The target, a 2'-5' RNA ligase family protein from a candidate division Zixibacteria bacterium: MYGIVSELPDPYYQIVEDIWDELERECGLSGIKAAPIPHFSWHVAEQYDINKSAQIIEELASGTSPFRVRTGGIAVFTGENPIIQIPVVRTGEINSLHERIWNAIQPAAKNMVEDFESAHWIPHISLAYPDVDRDNLNCAMQLLAFRDFRWHFNINSISLIGNEIDHEAERVFKIEFGK

The starting antibody Fv, numbered sequentially along each chain: VH: QVQLQESGPGLVAPSQSLSITCTVSGFSLTIYGVNWVRQPPGKGLEWLGMITSKGKTKYNSALKSRLSISKDNSKSQVFLKMNSLHTDDTARYYCARGLVRTLAYWGQGTTVTVSS VL: DIVLTQSPASLSASVGETVTITCRASGNIGYRLAWYQQKQGKSPQLLVYYARLLGDGVPSRFSGSGSGTQYSLKINSLQPDDFGSYYCQHYSKEYTFGGGTKLEIK

Here is the predicted structure of the unmutated complex.
């Protein structure tokens, strides 16, 4: 499973890493560490043609200036395997880049995840999954709910990250925006 | 409201053991860990160690052989024990709770004097 | 463990001045640095965390900066209530404090 993502800038990258460590230490949640790169995703698929994806993203990124992203609060995607996450606000700039990535990346992607389509997309930074259950959910929410997750930061890059089955996720490429 | 309060012996003789109790309110020890920090008179702050919500401990490596941290979740209490006291262990002792890894909530501290 | 060298050890300044206190780490701490203020007879209070983020209720005249091994706390337009001691702390591996900076009224 692979994703076209933006990685969090400093110091938010380190803050999320330390939240992941705290959730493991205090609540026993460690599943997120299969993908140990703090990010939010634009597009997700089982596979990408790496060279074709890199060419597409290089062209998009060269025409994109760094811009401000905002987050708001803490939230849970419900279901049998809940996801604890920080929602990213869908501003005009976020929506515009998302649409451009989706329109351009289709020929390079195989078995796309439809939840990332614009009509359904809720951009987010994952804090815990897939090991959230009835025994540990309360611990995680008590640990997190009283913190300030109204962040703002500039993003300046798009990465391809992911892994084959039973491998830790890796950064395949990282491409910086234009100026 | 998050509160922490230290209670200790005040005066202790060298070579004996120190025991300090941190009583907490406004949060659960089953969810949050607690840290210990000391400050000798006129000197800086020194981290001593911590205990996690699950009862795992970490200690300042320079003091590890003399320190023991434990807790009683039902009493909302954390305990610091330090063995083989020296006069250099005279300090104000604090307990503190983190926000992520920073120490955002502090008790008022308790002074321990090690003197013959 | 990583050692913090804080400078200056003491500093005299007047109300309304701008001062900068520095903290140098013996190894990369990856923004995992906090600043604390301690007024005489009081417990430490968090000012800055992750090198640059202000704690709750901390006035915007305080600011943190730096990366890698070099970090600074800047106080603009000093107020009478700002005099006291300042400590940096890293939490990259163990938790270690700097030696402190005493800020005195001139």
């Amino acid at each position: 499973m692979y994703g076209i993502v933006s990685e969090l800038p400093d110091p938010y990258y380190q803050i999320v890493e330390d939240i992941w460590d705290e959730l493991e230490r205090e609540c026993g949640l460690s599943g997120i560490k299969a993908a140990p790169i703090p990010h939010f995703s634009w597009h997700v698929a089982e596979q990408y043609d790496i060279n074709k994806s890199a060419q597409i993203i290089e062209e998009l990124a060269s025409g994109t200036s760094p811009f401000r992203v905002r987050t708001g609060g803490i939230a849970v995607f419900t279901g049998e395997n809940p996801i604890i996450q920080i929602p990213v606000v869908r501003t005009g700039e976020i929506n515009s880049l998302h649409e451009r990535i989706w329109n351009a990346i289709q020929p390079a992607a195989k078995n796309m995840v439809e939840d990332f389509e614009s009509a359904h997309w809720i951009p987010h930074i994952s804090l815990a999954y897939p090991d959230v259950d009835r025994d540990n959910l309360n611990c995680a929410m008590q640990l997190l709910a009283f913190r300030d997750f109204r962040w703002h930061f500039n993003i300046n890059s798009i990465s391809l990250i992911g892994n084959e089955i039973d491998h830790e996720a890796e950064r395949v490429f990282k491409i910086e925006f234009g100026k | 409201q998050v509160q922490l309060q230290e209670s200790g012996p005040g005066l202790v003789a060298p070579s004996q053991s120190l025991s300090i109790t941190c009583t907490v309110s406004g949060f659960s020890l089953t969810i949050y860990g607690v840290n210990w920090v000391r400050q000798p008179p006129g000197k800086g702050l020194e981290w001593l160690g911590m205990i996690t919500s699950k009862g795992k401990t970490k200690y300042n490596s320079a003091l590890k052989s003399r320190l023991s941290i434990s807790k009683d979740n039902s009493k909302s209490q954390v305990f610091l024990k330090m063995n083989s006291l020296h006069t250099d262990d005279t300090a104000r002792y604090y307990c503190a709770r983190g926000l992520v890894r920073t120490l955002a909530y502090w008790g008022q501290g308790t002074t321990v004097t090690v003197s013959s | 463990d990583i050692v913090l060298t804080q400078s200056p050890a003491s500093l005299s300044a007047s109300v309304g001045e701008t001062v900068t206190i520095t903290c140098r780490a013996s190894g990369n701490i990856g923004y995992r640095l906090a600043w604390y203020q301690q007024k005489q007879g009081k417990s430490p209070q968090l000012l800055v965390y992750y090198a640059r983020l202000l704690g709750d209720g901390v006035p915007s005249r305080f600011s943190g900066s730096g990366s890698g091994t070099q970090y600074s706390l800047k106080i603009n337009s000093l107020q009478p209530d700002d005099f006291g001691s300042y400590y940096c702390q890293h939490y990259s591996k163990e938790y270690t404090f700097g030696g402190g900076t005493k800020l005195e009224i001139k």

The site was largely helical. The light chain faced target residues from Asp10 to Asp18, a mixture of acidic, polar and hydrophobic side chains, while the heavy chain reached Arg25, Glu26, Gln142 and Leu143. Phe146 and Arg147 lay in a nearby target loop. All structures and effects were determined by computation, not by experiment.

## Candidate 1

Heavy-chain S53V replaced a CDR-H2 serine hydrogen-bonded to target Glu26. With this mutation, the antibody was predicted to bind better, and the candidate became the incumbent.

Val53 only grazed Glu26 and Leu143. Heavy-chain Lys56 gained a hydrogen bond to the backbone of target Arg25, while heavy-chain Ile31 left Gln142. The benefit may have come from a resettling of the loop.

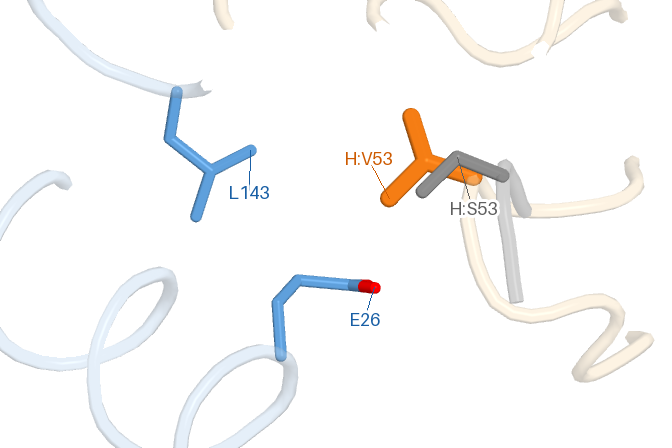
Heavy-chain S53V near Glu26 and Leu143, with the old binder overlaid on the new pose (old side chain gray, new orange, target blue). Throughout, dashed lines are the polar contacts of just the one model drawn; some don't hold up in repeat predictions, and the text doesn't count them.

## Candidate 2

Heavy-chain T52S was combined with light-chain R32K and L53V. Thr52 had brushed target Arg25 and Glu26, Arg32 had formed salt bridges with Glu17 and Asp18 and rested on Gln14, and Leu53 had contacted Pro11. Predicted affinity was greatly reduced, and the incumbent stayed.

No reliable pose emerged. Lysine may bridge two carboxylates less well than arginine, but the three mutations could not be separated.

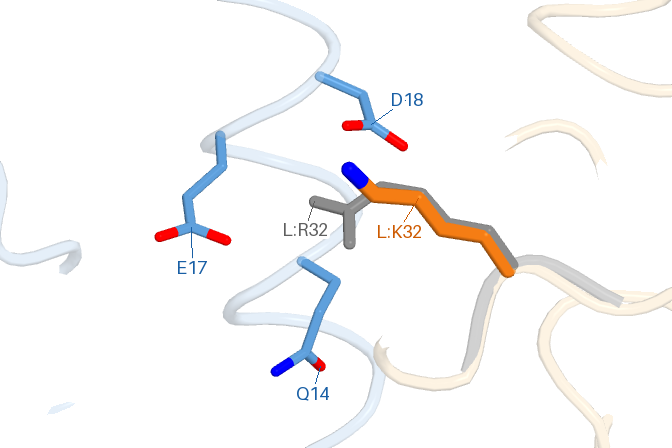
Light-chain R32K overlaid on the earlier pose, with target Gln14, Glu17 and Asp18.

## Candidate 3

Light-chain Y50P replaced a CDR-L2 tyrosine that lay against target Pro11, Gln14, Ile15 and Asp18 and hydrogen-bonded to Asp18. The mutation seemed to hurt predicted binding severely and was discarded.

The complex could not be modelled with confidence. Proline offers neither a broad aromatic face nor a hydroxyl, which probably accounted for the loss.

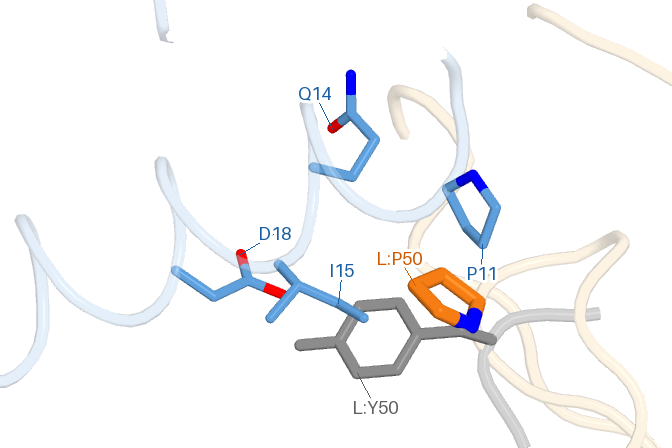
Light-chain Y50P with target Pro11, Gln14, Ile15 and Asp18.

## Candidate 4

Heavy-chain I31S and L99D accompanied light-chain R52E. In the incumbent, Ile31 rested on target Phe146, Leu99 had no stable contact, and Arg52 skimmed Asp10 and Pro11. With these mutations, the antibody was expected to bind far better, and all three were carried forward.

Ser31 hydrogen-bonded to Gln142, and heavy-chain Val53 settled against Leu143. Asp99 made no lasting contact, and Glu52 just reached Pro11. A small polar side chain plausibly suited the Gln142 region, although no single mutation could be credited.

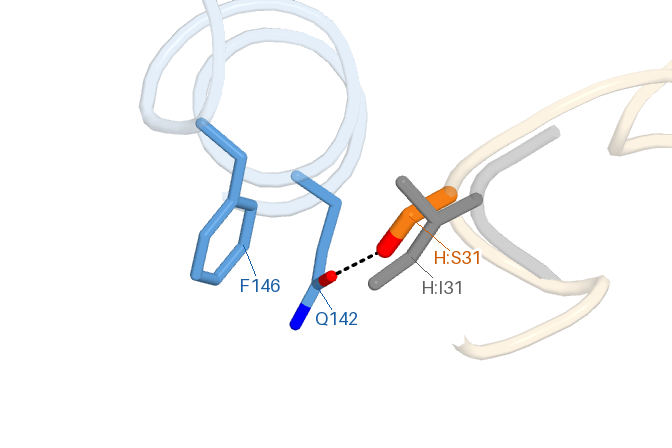
Heavy-chain I31S with target Gln142 and Phe146.

## Candidate 5

Heavy-chain K54T changed a lysine that lay against target Glu26 and shared a backbone hydrogen bond with it. Computed affinity improved, making this the new incumbent.

Thr54 kept both interactions and added a side-chain hydrogen bond to Glu26. Heavy-chain Tyr32 also came to rest on Phe146, and heavy-chain Lys56 on Arg25. A short, well-placed hydroxyl apparently served the carboxylate better than a long, flexible cation.

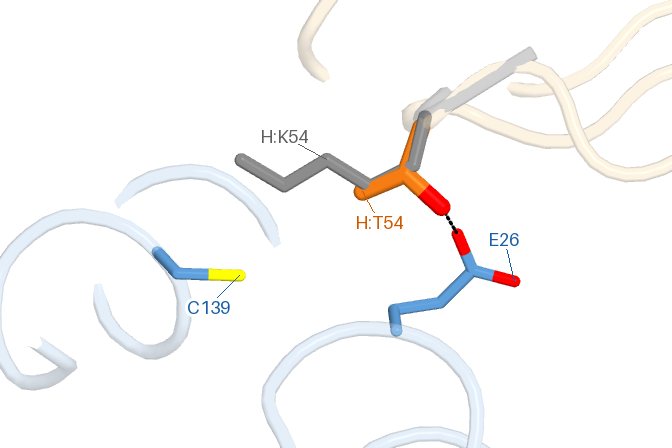
Heavy-chain K54T with target Glu26 and Cys139.

## Candidate 6

Light-chain Y50R again altered the tyrosine spanning target Pro11, Gln14, Ile15 and Asp18. In the model it seemed very harmful to binding, and the incumbent was retained.

No dependable pose was found. Arginine could in principle pair with Asp18, but charge was probably no substitute for a ring covering Pro11 and Ile15.

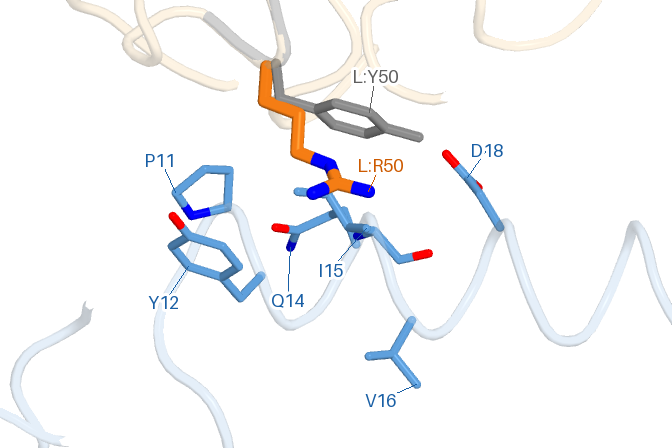
Light-chain Y50R overlaid on the earlier pose, with target Pro11, Gln14, Ile15 and Asp18 among the residues drawn.

## Candidate 7

Heavy-chain V53T and K56I were joined by light-chain L53V. Val53 had contacted target Glu26 and Leu143, Lys56 had lain along Arg25 and bonded to its backbone, and Leu53 had covered Pro11 and Tyr12. With this set, binding was predicted to be worse, so it was dropped.

Heavy-chain Thr53 hydrogen-bonded to Glu26 but left Leu143, Ile56 lost the bond to Arg25, and light-chain Val53 scarcely reached its neighbours. Together these losses apparently outweighed a new salt bridge from heavy-chain Arg101 to target Asp21.

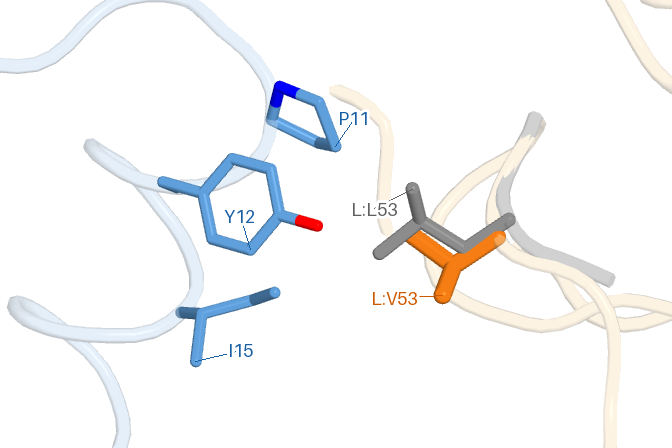
Light-chain L53V with target Pro11, Tyr12 and Ile15.

## Candidate 8

Heavy-chain S31Y and T54K came with light-chain G30T. Ser31 had bonded to the backbone of target Gln142 and touched Phe146, Thr54 had gripped Glu26, and Gly30 had grazed Gln14. Modelled affinity was reduced, and the incumbent stood.

Tyr31 leaned on Gln142 and Phe146 without the hydrogen bond, Lys54 lacked threonine's side-chain bond, and light-chain Thr30 met Gln14. Heavy-chain Tyr32 lost Phe146, and Lys56 no longer packed against Arg25. Undoing K54T probably contributed, and the bulky Tyr31 may have displaced its neighbour.

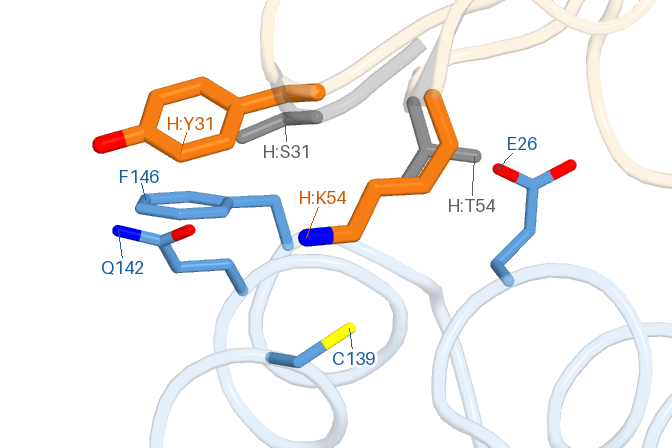
Heavy-chain T54K and S31Y with target Glu26, Cys139, Gln142 and Phe146.

## Candidate 9

Heavy-chain Y32L and light-chain Y31W and Y50V replaced three tyrosines. Tyr32 had contacted target Phe146 and bonded to its backbone, Tyr31 had bonded to Asp10 while covering Asp10, Pro11 and Gln14, and Tyr50 had spanned Pro11 to Asp18. The combination seemed to damage predicted binding badly and was rejected.

The pose became uncertain. Given the earlier results at position 50, losing that tyrosine may have been enough, leaving the other two mutations hard to judge.

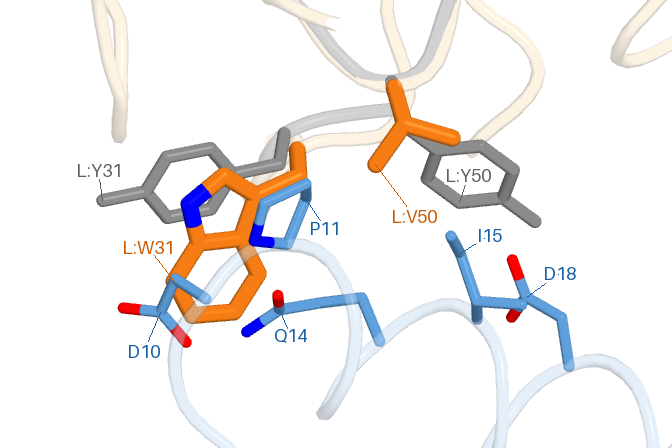
Light-chain Y50V and Y31W overlaid on the earlier pose, with target Asp10, Pro11, Gln14, Ile15 and Asp18.

## Candidate 10

Heavy-chain D99H was made with light-chain R32Y and E52V. Asp99 had brushed target Arg147, Arg32 had paired with Glu17 and Asp18, and Glu52 had rested on Pro11. With these changes, the antibody was expected to bind far worse, and none was kept.

There was no trustworthy pose to inspect. Tyrosine cannot form Arg32's salt bridges, a likely cause that echoed candidate 2, though neither candidate isolated this position.

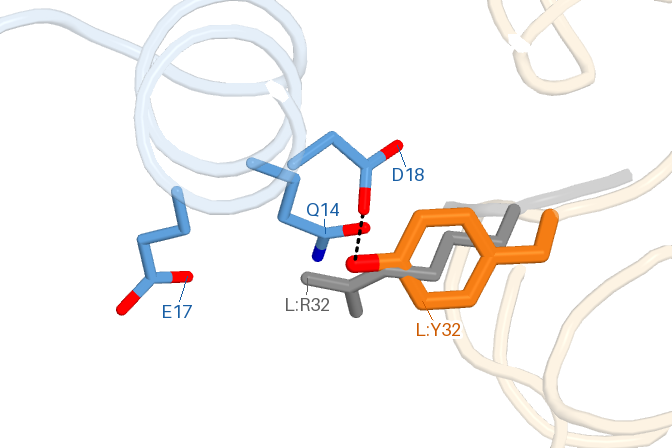
Light-chain R32Y with target Gln14, Glu17 and Asp18.

## Candidate 11

Heavy-chain V53I and T54E were combined with light-chain E52P. Val53 had contacted target Glu26 and Leu143, Thr54 had hydrogen-bonded to Glu26, and Glu52 had touched Pro11. Predicted affinity fell sharply, leaving the incumbent in place.

Ile53 and Pro52 kept their predecessors' contacts. Glu54 reached Cys139 but lost the side-chain bond to Glu26, and placed a negative charge beside it. Heavy-chain Ser31 also lost its bond to the Gln142 backbone, and Lys56 its packing on Arg25. Charge repulsion was a plausible, unproven cause.

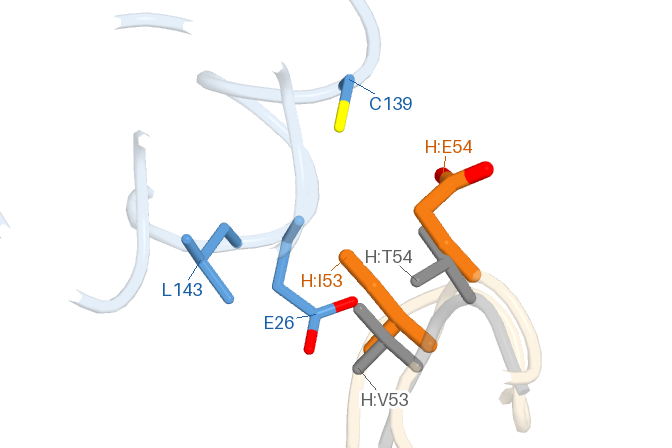
Heavy-chain T54E and V53I with target Glu26, Cys139 and Leu143.

## Candidate 12

Heavy-chain T52S and V53A accompanied light-chain Y31F. Thr52 and Tyr31 had hydrogen-bonded to target Glu26 and Asp10, respectively, and Val53 had lain against Glu26 and Leu143. Together the mutations seemed to matter little for predicted binding, and the incumbent remained.

Ser52 preserved its hydrogen bond, whereas Ala53 made only glancing contact. Phe31 lost the bond to Asp10 but still covered Asp10, Pro11 and Gln14, suggesting that the hydroxyl was dispensable.

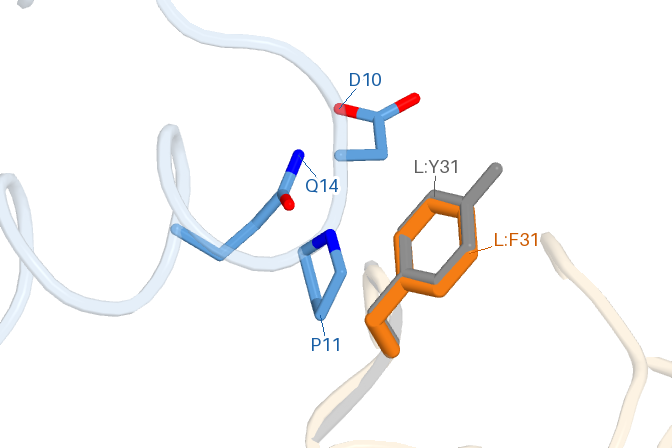
Light-chain Y31F with target Asp10, Pro11 and Gln14.

## Candidate 13

Light-chain Y31Q changed the same CDR-L1 tyrosine over target Asp10, Pro11 and Gln14. With this mutation alone, the antibody was predicted to bind far worse, and it was set aside.

Gln31 hardly touched any of the three. Taken with the tolerance of phenylalanine, this implied that the ring's packing mattered more than hydrogen-bonding capacity.

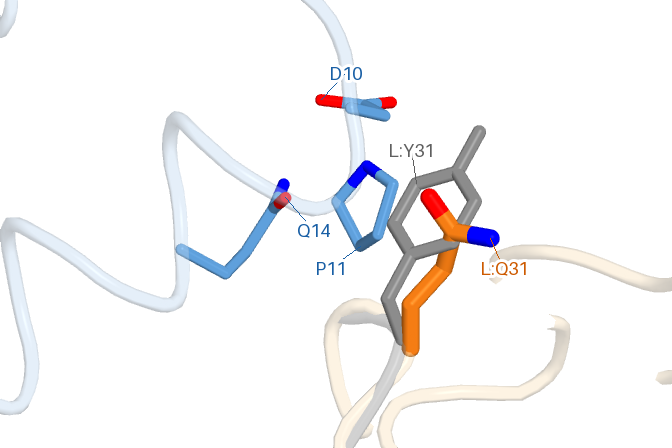
Light-chain Y31Q with target Asp10, Pro11 and Gln14.

## Candidate 14

Heavy-chain T30I and Y32F were made with light-chain Y91F. Thr30 had skimmed target Gln142, Tyr32 had rested on Phe146 and bonded to its backbone, and Tyr91 had no stable contact. Computed affinity improved, and the candidate became the incumbent.

Ile30 packed against Gln142, Phe32 stayed on Phe146 without the hydrogen bond, and Phe91 lightly touched Asp18. Added nonpolar contact may have helped, but the individual contributions were unresolved.

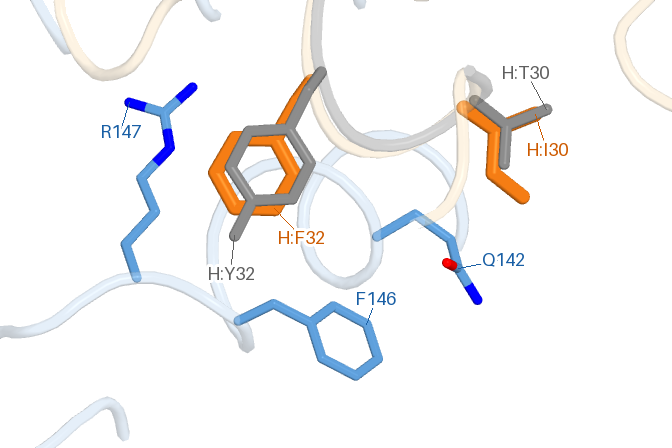
Heavy-chain Y32F and T30I with target Gln142, Phe146 and Arg147.

## The final design

Candidate 14 was the best overall, with a confidently modelled interface and far better predicted binding than the start. It carried heavy-chain T30I, I31S, Y32F, S53V, K54T and L99D, and light-chain R52E and Y91F.

Final sequence: VH: QVQLQESGPGLVAPSQSLSITCTVSGFSLISFGVNWVRQPPGKGLEWLGMITVTGKTKYNSALKSRLSISKDNSKSQVFLKMNSLHTDDTARYYCARGDVRTLAYWGQGTTVTVSS VL: DIVLTQSPASLSASVGETVTITCRASGNIGYRLAWYQQKQGKSPQLLVYYAELLGDGVPSRFSGSGSGTQYSLKINSLQPDDFGSYYCQHFSKEYTFGGGTKLEIK

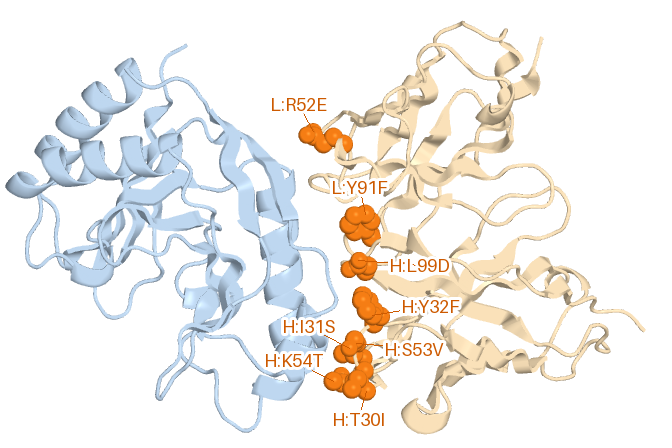
The final complex, with the target pale blue, the binder pale orange and the mutated side chains as orange spheres.

On the light chain, the predictions favored Tyr50 across target Pro11, Gln14, Ile15 and Asp18, and tyrosine or phenylalanine at position 31 over Asp10 and Pro11. Less directly, they supported Arg32 against Glu17 and Asp18, and Leu53 against Pro11 and Tyr12.

On the heavy chain, they favored hydroxyl groups at positions 52 and 54 around target Glu26, with nonpolar Val53 toward Leu143 and Lys56 along Arg25. The best design also placed Ile30 and a small, polar Ser31 at Gln142 and an aromatic residue at position 32 on Phe146, though these choices were tested only in combination.

The predictions argued most clearly against removing the rings at light-chain positions 31 and 50. They also disfavored long, charged side chains at heavy-chain position 54 and, more tentatively, replacing light-chain Arg32 or adding bulk at heavy-chain position 31.